Client: The target is a bacterial peptidase S26 domain-containing protein: MFKVFEVSGYSLYPLLKEAERIFCIKVFSFSSLKPLDIVVFYKEPQGLMIKQIKSIDQEQYFVVGTNADSIDSRDFGTISKNEIKYKLLFKF

The starting nanobody, numbered sequentially, is: QVQLVESGGALVQPGGSLRLSCAASGFTFSIKVMSWYRQAPGKEREWVAAINVDRGETSYEDSVKGRFTISRDDARNTVYLQMNSLKPEDTAVYYCARVVVRGDRVFEYWGQGTQVTVSS

Predicted structure:
């Protein structure tokens, strides 16, 4: 399953830029994820978020934004694979 | 309140045509990208087509290329899906959606869907 996202503002700038469209694929239990992948995941209380994988340890994913003020794994710790819903395939 | 409303779904014969509409209201910032998705019985919801209204660019899932056309009416804030050469495999509930990344968060806005049935 695929999903197309509109990028608005400075989300993950400069990895993503205003008005870009990103084509994302659903992440399944068998999906391969690696550092530098950009992922959409669910995290309470923020909801759906998008971040870049910095490191992976034993199916625990450390995700970061591109801004020092980003709320990410530096604040809430790692996420598990079942929280990851989509990964970016390409921009267009 | 933010709202997307689909309309135009109907029962049609194979080879027929339909035009779906998606009316958007209540957004506080301009819509740049709108998409159509569909969900057939027992299947996952799948992307069909997208339009970037600022660039006039359209994109389509392979199985609908050449048969479906996505377009926009700027004056009415409405997006259309013209579906030609309809096949039984196109039977689904069709949803329009805006999915946007803003401030590192993802916001999804979905209509309630309109049923398209292609059957002899």
């Amino acid at each position: 399953m695929f999903k197309v996202f509109e990028v608005s503002g400075y989300s993950l700038y400069p990895l993503l830029k205003e008005a870009e469209r990103i084509f994302c694929i659903k992440v399944f239990s068998f999906s391969s994820l690696k550092p530098l992948d950009i992922v959409v995941f669910y995290k309470e209380p923020q909801g759906l978020m998008i971040k870049q994988i910095k490191s992976i340890d034993q199916e625990q994913y450390f995700v970061v934004g591109t801004n020092a003020d980003s709320i990410d794994s530096r604040d809430f710790g790692t996420i598990s694979k079942n929280e990851i819903k989509y990964k970016l395939l390409f921009k267009f | 309140q933010v709202q997307l409303v689909e309309s135009g779904g109907a029962l049609v014969q194979p080879g027929g045509s339909l035009r779906l509409s998606c009316a958007a209201s209540g957004f506080t910032f301009s819509i740049k990208v709108m998409s159509w998705y569909r969900q057939a019985p027992g299947k996952e919801r799948e992307w069909v087509a997208a339009i970037n209204v600022d660039r006039g660019e359209t994109s389509y899932e392979d199985s609908v290329k050449g048969r479906f056309t996505i377009s926009r009416d700027d004056a009415r804030n409405t997006v259309y899906l013209q579906m030609n050469s309809l096949k039984p495999e196109d039977t689904a509930v069709y949803y329009c959606a805006r999915v946007v990344v803003r401030g590192d968060r993802v916001f999804e806005y979905w209509g309630q869907g309109t049923q398209v049935t292609v059957s002899s």

Consultant: All structures and binding effects here are computed, not measured, and may be mistaken.

Client: What are Ser35→Thr, Arg98→Phe, Val100→Asn and Arg102→Gly likely to do to binding? On the target, Val4 grazes the binder's Ser35, Glu6 salt-bridges its Arg98 and touches its Val100, and Ser8 hydrogen-bonds its Arg102.

Consultant: Likely diminish it greatly. No reliable complex emerges, perhaps partly because phenylalanine cannot pair with Glu6's charge.

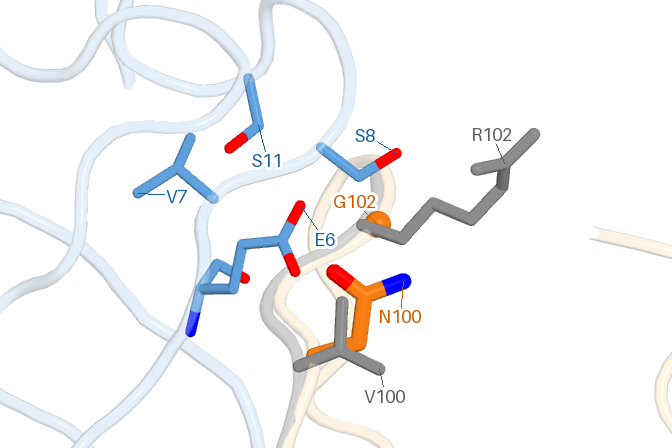
Val100→Asn and Arg102→Gly near target Glu6 and Ser8, with old side chains gray, new ones orange and target residues blue. Each close-up shows one of several predicted models, with close polar atoms joined by dashes; only those that persist from model to model count as bonds in the text.

Client: Does the Ser35→Tyr, Asn52→Tyr, Val99→Ala variant gain or lose affinity? Asn52 touches target Arg21, and Val99 rests against target Lys3 and Phe5.

Consultant: It loses much predicted affinity, and its placement is uncertain. The tyrosines may crowd the interface while alanine removes packing.

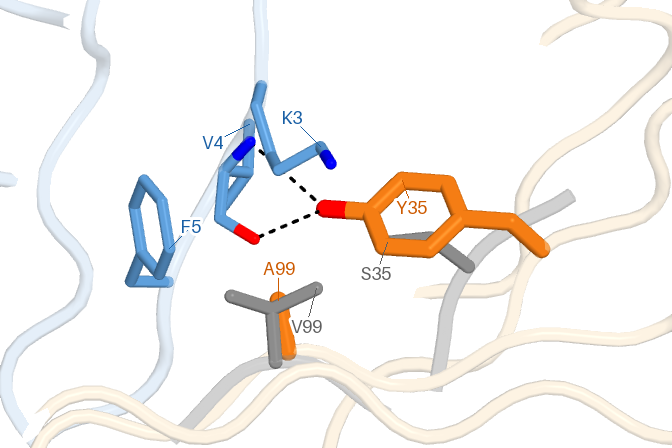
Val99→Ala and Ser35→Tyr near target Lys3, Val4 and Phe5.

Client: Would it bind better or worse after Arg105→Tyr and Glu108→Ala? Arg105 hydrogen-bonds target Gln46's backbone; Glu108 salt-bridges target Lys3.

Consultant: Far worse, as predicted, with no dependable pose. Losing both polar links may be why.

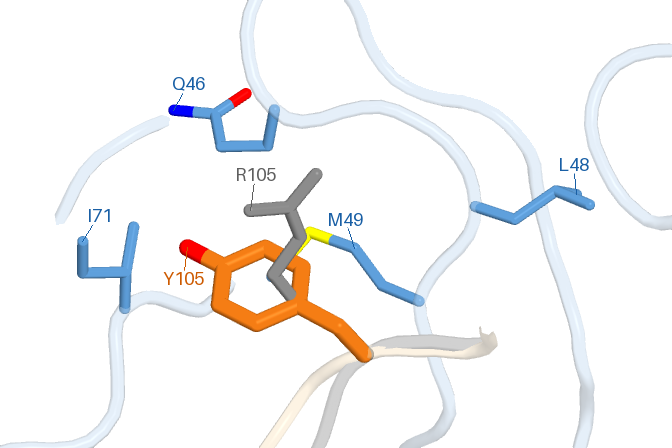
Arg105→Tyr near target Gln46 and Met49.

Client: Rate Val33→Tyr, Arg55→Val and Val106→Ile: helps, hurts, or neutral? Val33 touches target Glu6 and Arg21, Arg55 skims target Ala19, and Val106 nestles against target Phe5, Val40 and Leu48.

Consultant: Hurts predicted binding badly. No convincing complex forms, possibly because the valine sites lack room for these replacements.

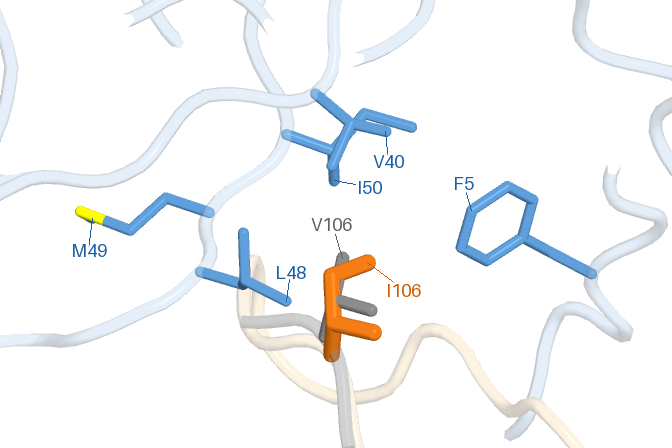
Val106→Ile near target Phe5, Val40 and Leu48.

Client: If we introduced Ser59→Trp and Val106→Phe, should we expect improvement? Ser59 only brushes target Phe92.

Consultant: No, expect a steep decline, without a trustworthy pose. Bulk at 106 is again suspect, though tryptophan could share the blame.

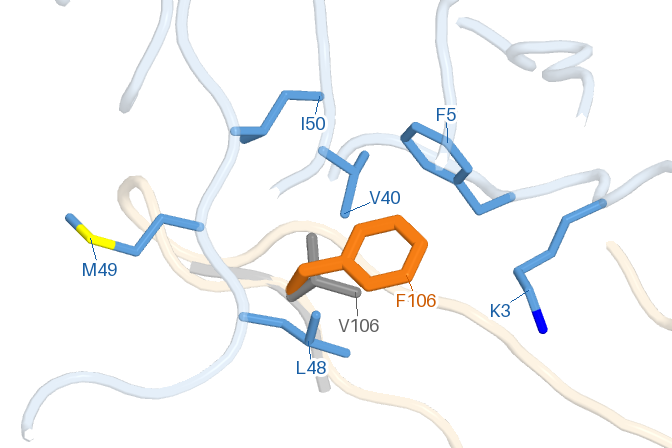
Val106→Phe near target Phe5, Val40 and Leu48.

Client: What are Arg55→Lys, Val99→Ile and Val101→Asp likely to do? Val101 lies against target Phe5 and Ile50.

Consultant: Likely diminish binding sharply. The geometry is unresolved, but burying a charge among hydrophobic residues is usually costly.

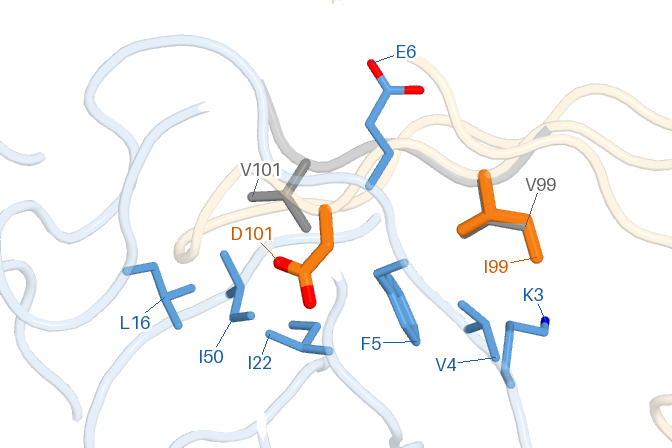
Val101→Asp and Val99→Ile, overlaid on the earlier pose, near target Phe5 and Ile50.

Client: Tell me whether Glu57→Trp, Val101→Trp, Arg105→Gln and Val106→Trp together gain or lose affinity. Glu57 salt-bridges target Arg21, and both valines touch target Phe5.

Consultant: Predicted affinity falls a long way, leaving no credible arrangement. Tryptophan may simply overfill the valine sites.

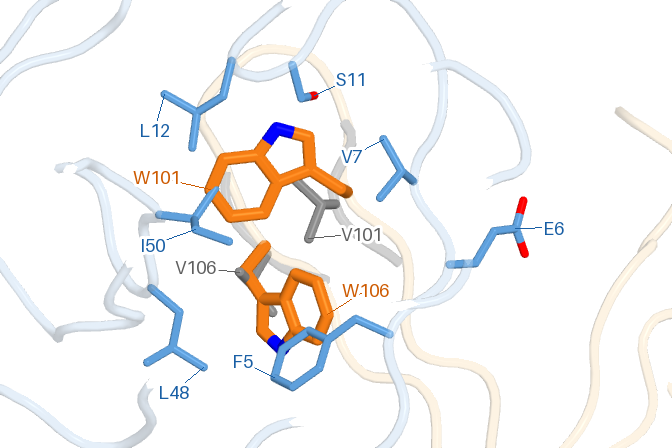
Val101→Trp and Val106→Trp, overlaid on the earlier pose, near target Phe5, Leu48 and Ile50.

Client: Would binding be better or worse after Asn52→Asp and Val101→Ile? The originals touch target Arg21 and the Phe5/Ile50 patch, respectively.

Consultant: Better, by prediction, so this replaces the starting design as the parent sequence. Asp52 salt-bridges Arg21. Ile101 keeps its backbone hydrogen bonds to target Glu6 and Ser8 and extends its packing to target Val7 and Ile22. Charge pairing, fuller packing or both probably outweigh binder Asp104's lost hydrogen bonds to target Ser11 and Leu12.

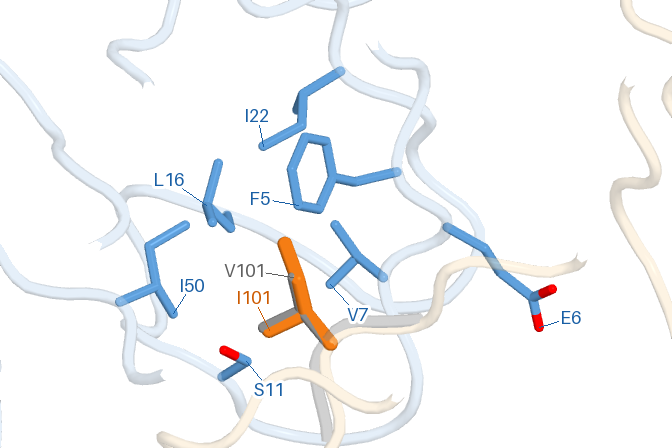
Val101→Ile near target Phe5, Val7, Ile22 and Ile50.

Client: Rate Glu57→Ser, Val99→His and Arg102→Tyr. Glu57 pairs with target Arg21, Val99 touches target Lys3 and Phe5, and Arg102 now just grazes target Ser8.

Consultant: The set hurts predicted binding. Ser57 loses the salt bridge, although binder Asp54 picks one up. His99 keeps valine's contacts and Tyr102 leans on Ser8, so the contacts don't clearly explain the decline.

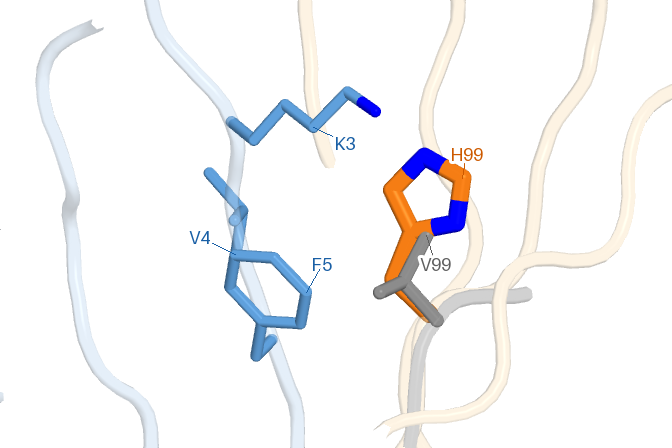
Val99→His near target Lys3, Val4 and Phe5.

Client: Should we expect improvement from Ser35→Gln, Arg98→Gln, Val100→Leu and Ile101→His? Arg98 and Val100 contact target Glu6, while Ile101 fills the hydrophobic patch.

Consultant: No, expect a large decline and no settled pose. Losing Arg98's charge and making 101 more polar are plausible causes.

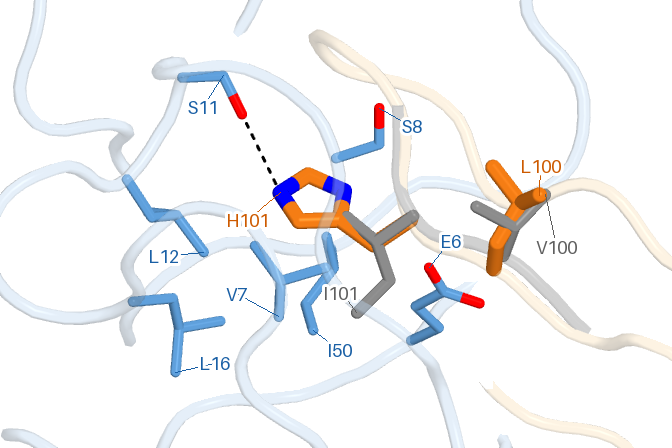
Ile101→His and Val100→Leu near target Glu6, Val7 and Ile50.

Client: What are Val99→Phe, Arg105→Tyr and Val106→Ala likely to do? Both valines touch target Phe5, and Arg105 rests on target Gln46.

Consultant: Likely enhance binding, and all three join the parent sequence. Phe99 adds target Val4, Tyr105 adds target Met49, and Ala106 releases target Val40 but keeps its backbone bond to target Leu48. A smaller 106 may make room for a larger 99. Tyr105's earlier poor showing may therefore reflect losing Glu108, though the backgrounds differ.

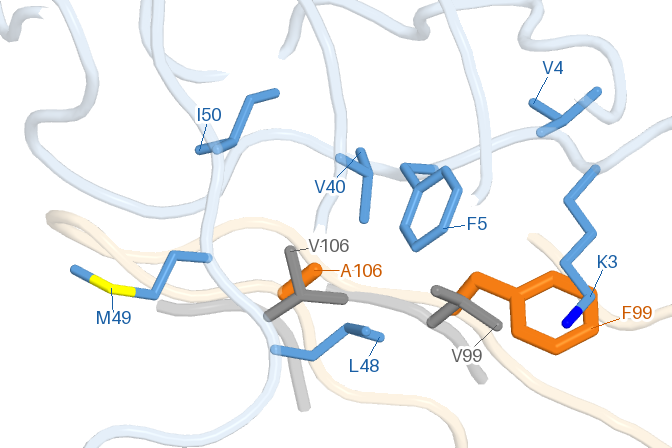
Val106→Ala and Val99→Phe near target Val4, Phe5 and Leu48.

Client: Does the Lys32→Arg, Asp52→Asn, Phe107→Tyr variant gain or lose affinity? Lys32 lightly touches target Glu6, Glu18 and Arg21, Asp52 salt-bridges that arginine, and Phe107 skims target Phe5.

Consultant: It loses predicted affinity. Arg32 salt-bridges both glutamates, but binder positions 52 and 54 lose their bridges to Arg21, and Tyr107 makes no lasting contact. The loss around Arg21 probably outweighs the gain.

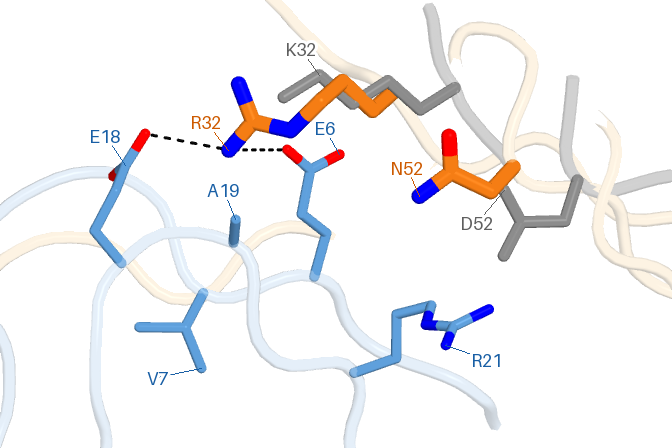
Lys32→Arg and Asp52→Asn near target Glu6, Glu18 and Arg21.

Client: Better or worse after Val33→Asn and Arg55→Asp? Val33 sits against target Glu6 and Arg21; Arg55 now contacts target Arg21 and Phe92.

Consultant: Much worse, the prediction says. Asn33 keeps its backbone bond to Glu6 but loses the packing there, and Asp55 leaves Phe92 without forming a salt bridge to Arg21. Lost packing seems the likely cost.

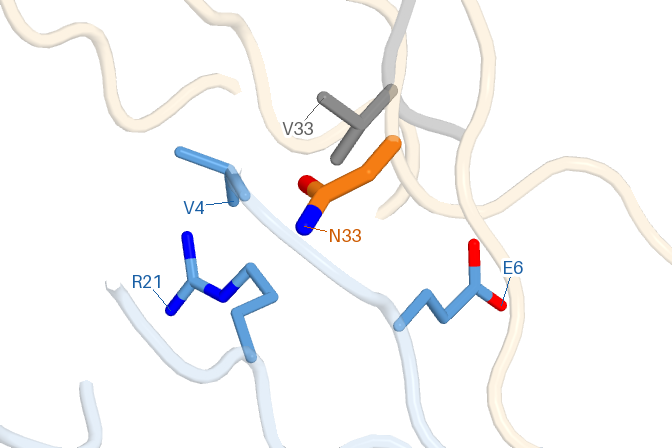
Val33→Asn near target Val4, Glu6 and Arg21.

Client: Rate Val33→Ile with Asp52→Asn. Both current residues contact target Arg21.

Consultant: Hurts predicted binding severely. Ile33 keeps valine's contacts, but binder positions 52 and 54 again lose their Arg21 bridges. Binder Glu57 forms one instead, apparently too little to compensate.

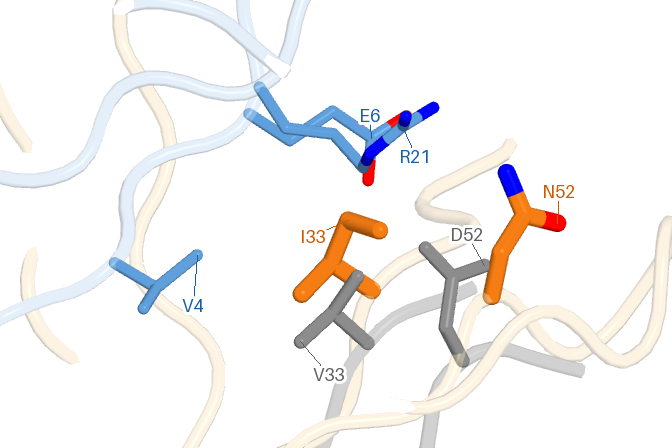
Val33→Ile and Asp52→Asn near target Glu6 and Arg21.

Client: If we introduced Glu57→Ser, Phe99→Val, Gly103→Ala and Ala106→Val, should we expect improvement? Glu57 now has no stable partner, Phe99 and Ala106 touch target Phe5, and Gly103's backbone hydrogen-bonds target Tyr10 and Ser11.

Consultant: No, expect a decline. Ser57 stays unengaged and Val106 regains target Val40, but Val99 loses target Val4 and Ala103 loses the Tyr10 bond. The aromatic ring, glycine's flexibility or both may matter.

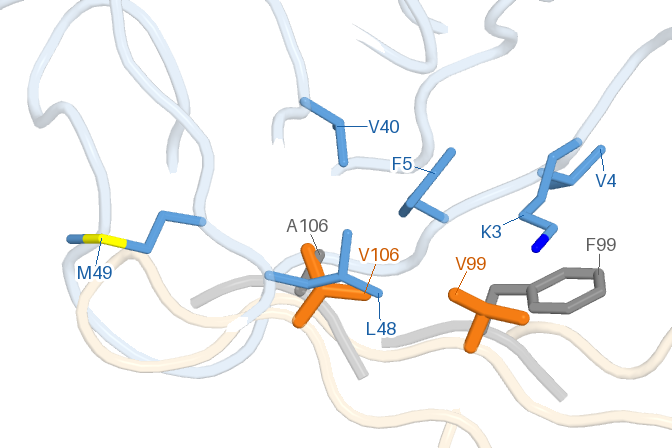
Ala106→Val and Phe99→Val near target Val4, Phe5 and Val40.

Client: What are Ser30→Pro, Lys32→Arg, Val33→Ile and Glu57→Ser likely to do? Ser30 and Glu57 lack stable contacts, Lys32 grazes target Glu6, Glu18 and Arg21, and Val33 touches target Glu6 and Arg21.

Consultant: Likely enhance binding, so all four substitutions are kept. Arg32 salt-bridges both glutamates despite nearing Arg21's like charge, Ile33 reaches target Val4, Pro30 brushes Glu6, and Ser57 remains free. Unlike earlier trials with Arg32 or Ile33, this one retains Asp52, which probably makes the difference.

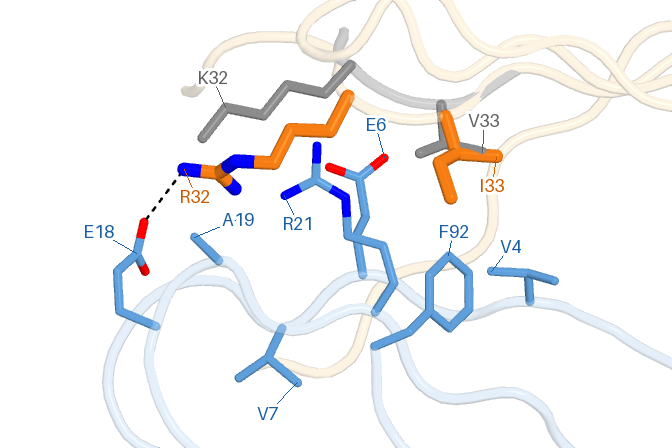
Lys32→Arg and Val33→Ile near target Val4, Glu6, Glu18 and Arg21.

Client: Which design is best overall?

Consultant: The one carrying Ser30→Pro, Lys32→Arg, Val33→Ile, Asn52→Asp, Glu57→Ser, Val99→Phe, Val101→Ile, Arg105→Tyr and Val106→Ala. Its interface is confidently modelled, and it is predicted to bind far better than the start: QVQLVESGGALVQPGGSLRLSCAASGFTFPIRIMSWYRQAPGKEREWVAAIDVDRGSTSYEDSVKGRFTISRDDARNTVYLQMNSLKPEDTAVYYCARFVIRGDYAFEYWGQGTQVTVSS

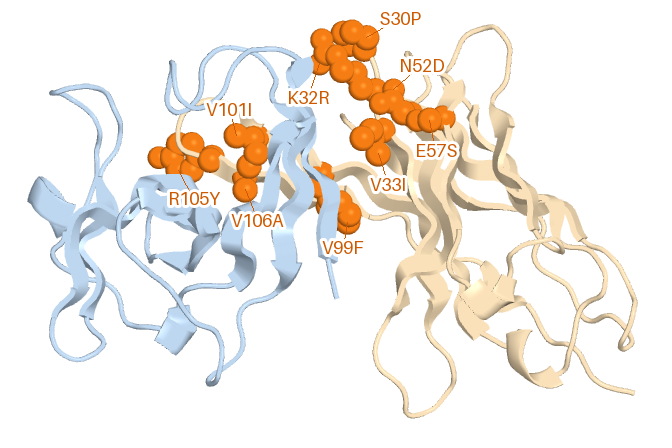
The final complex, with the target pale blue, the binder pale orange and substituted side chains as orange spheres.

Client: What does this target want from a binder?

Consultant: The predictions favor a CDR3 whose backbone hydrogen-bonds to target Glu6, Ser8, Leu48 and Ile50, with fitted hydrophobic side chains around target Phe5: phenylalanine at 99, isoleucine at 101 and alanine at 106, accompanied by Gly103 and Tyr105. Position 33 suits valine or isoleucine. Around that core they favor complementary charges: Asp52 for target Arg21, Arg32 for target Glu6 and Glu18, Arg98 for Glu6, and Glu108 for target Lys3.

They disfavor neutralizing 52, 98 or 108, placing polar or very large residues at 33 or 101, and enlarging 106. Every trial combines substitutions, so these single-position preferences remain inferences.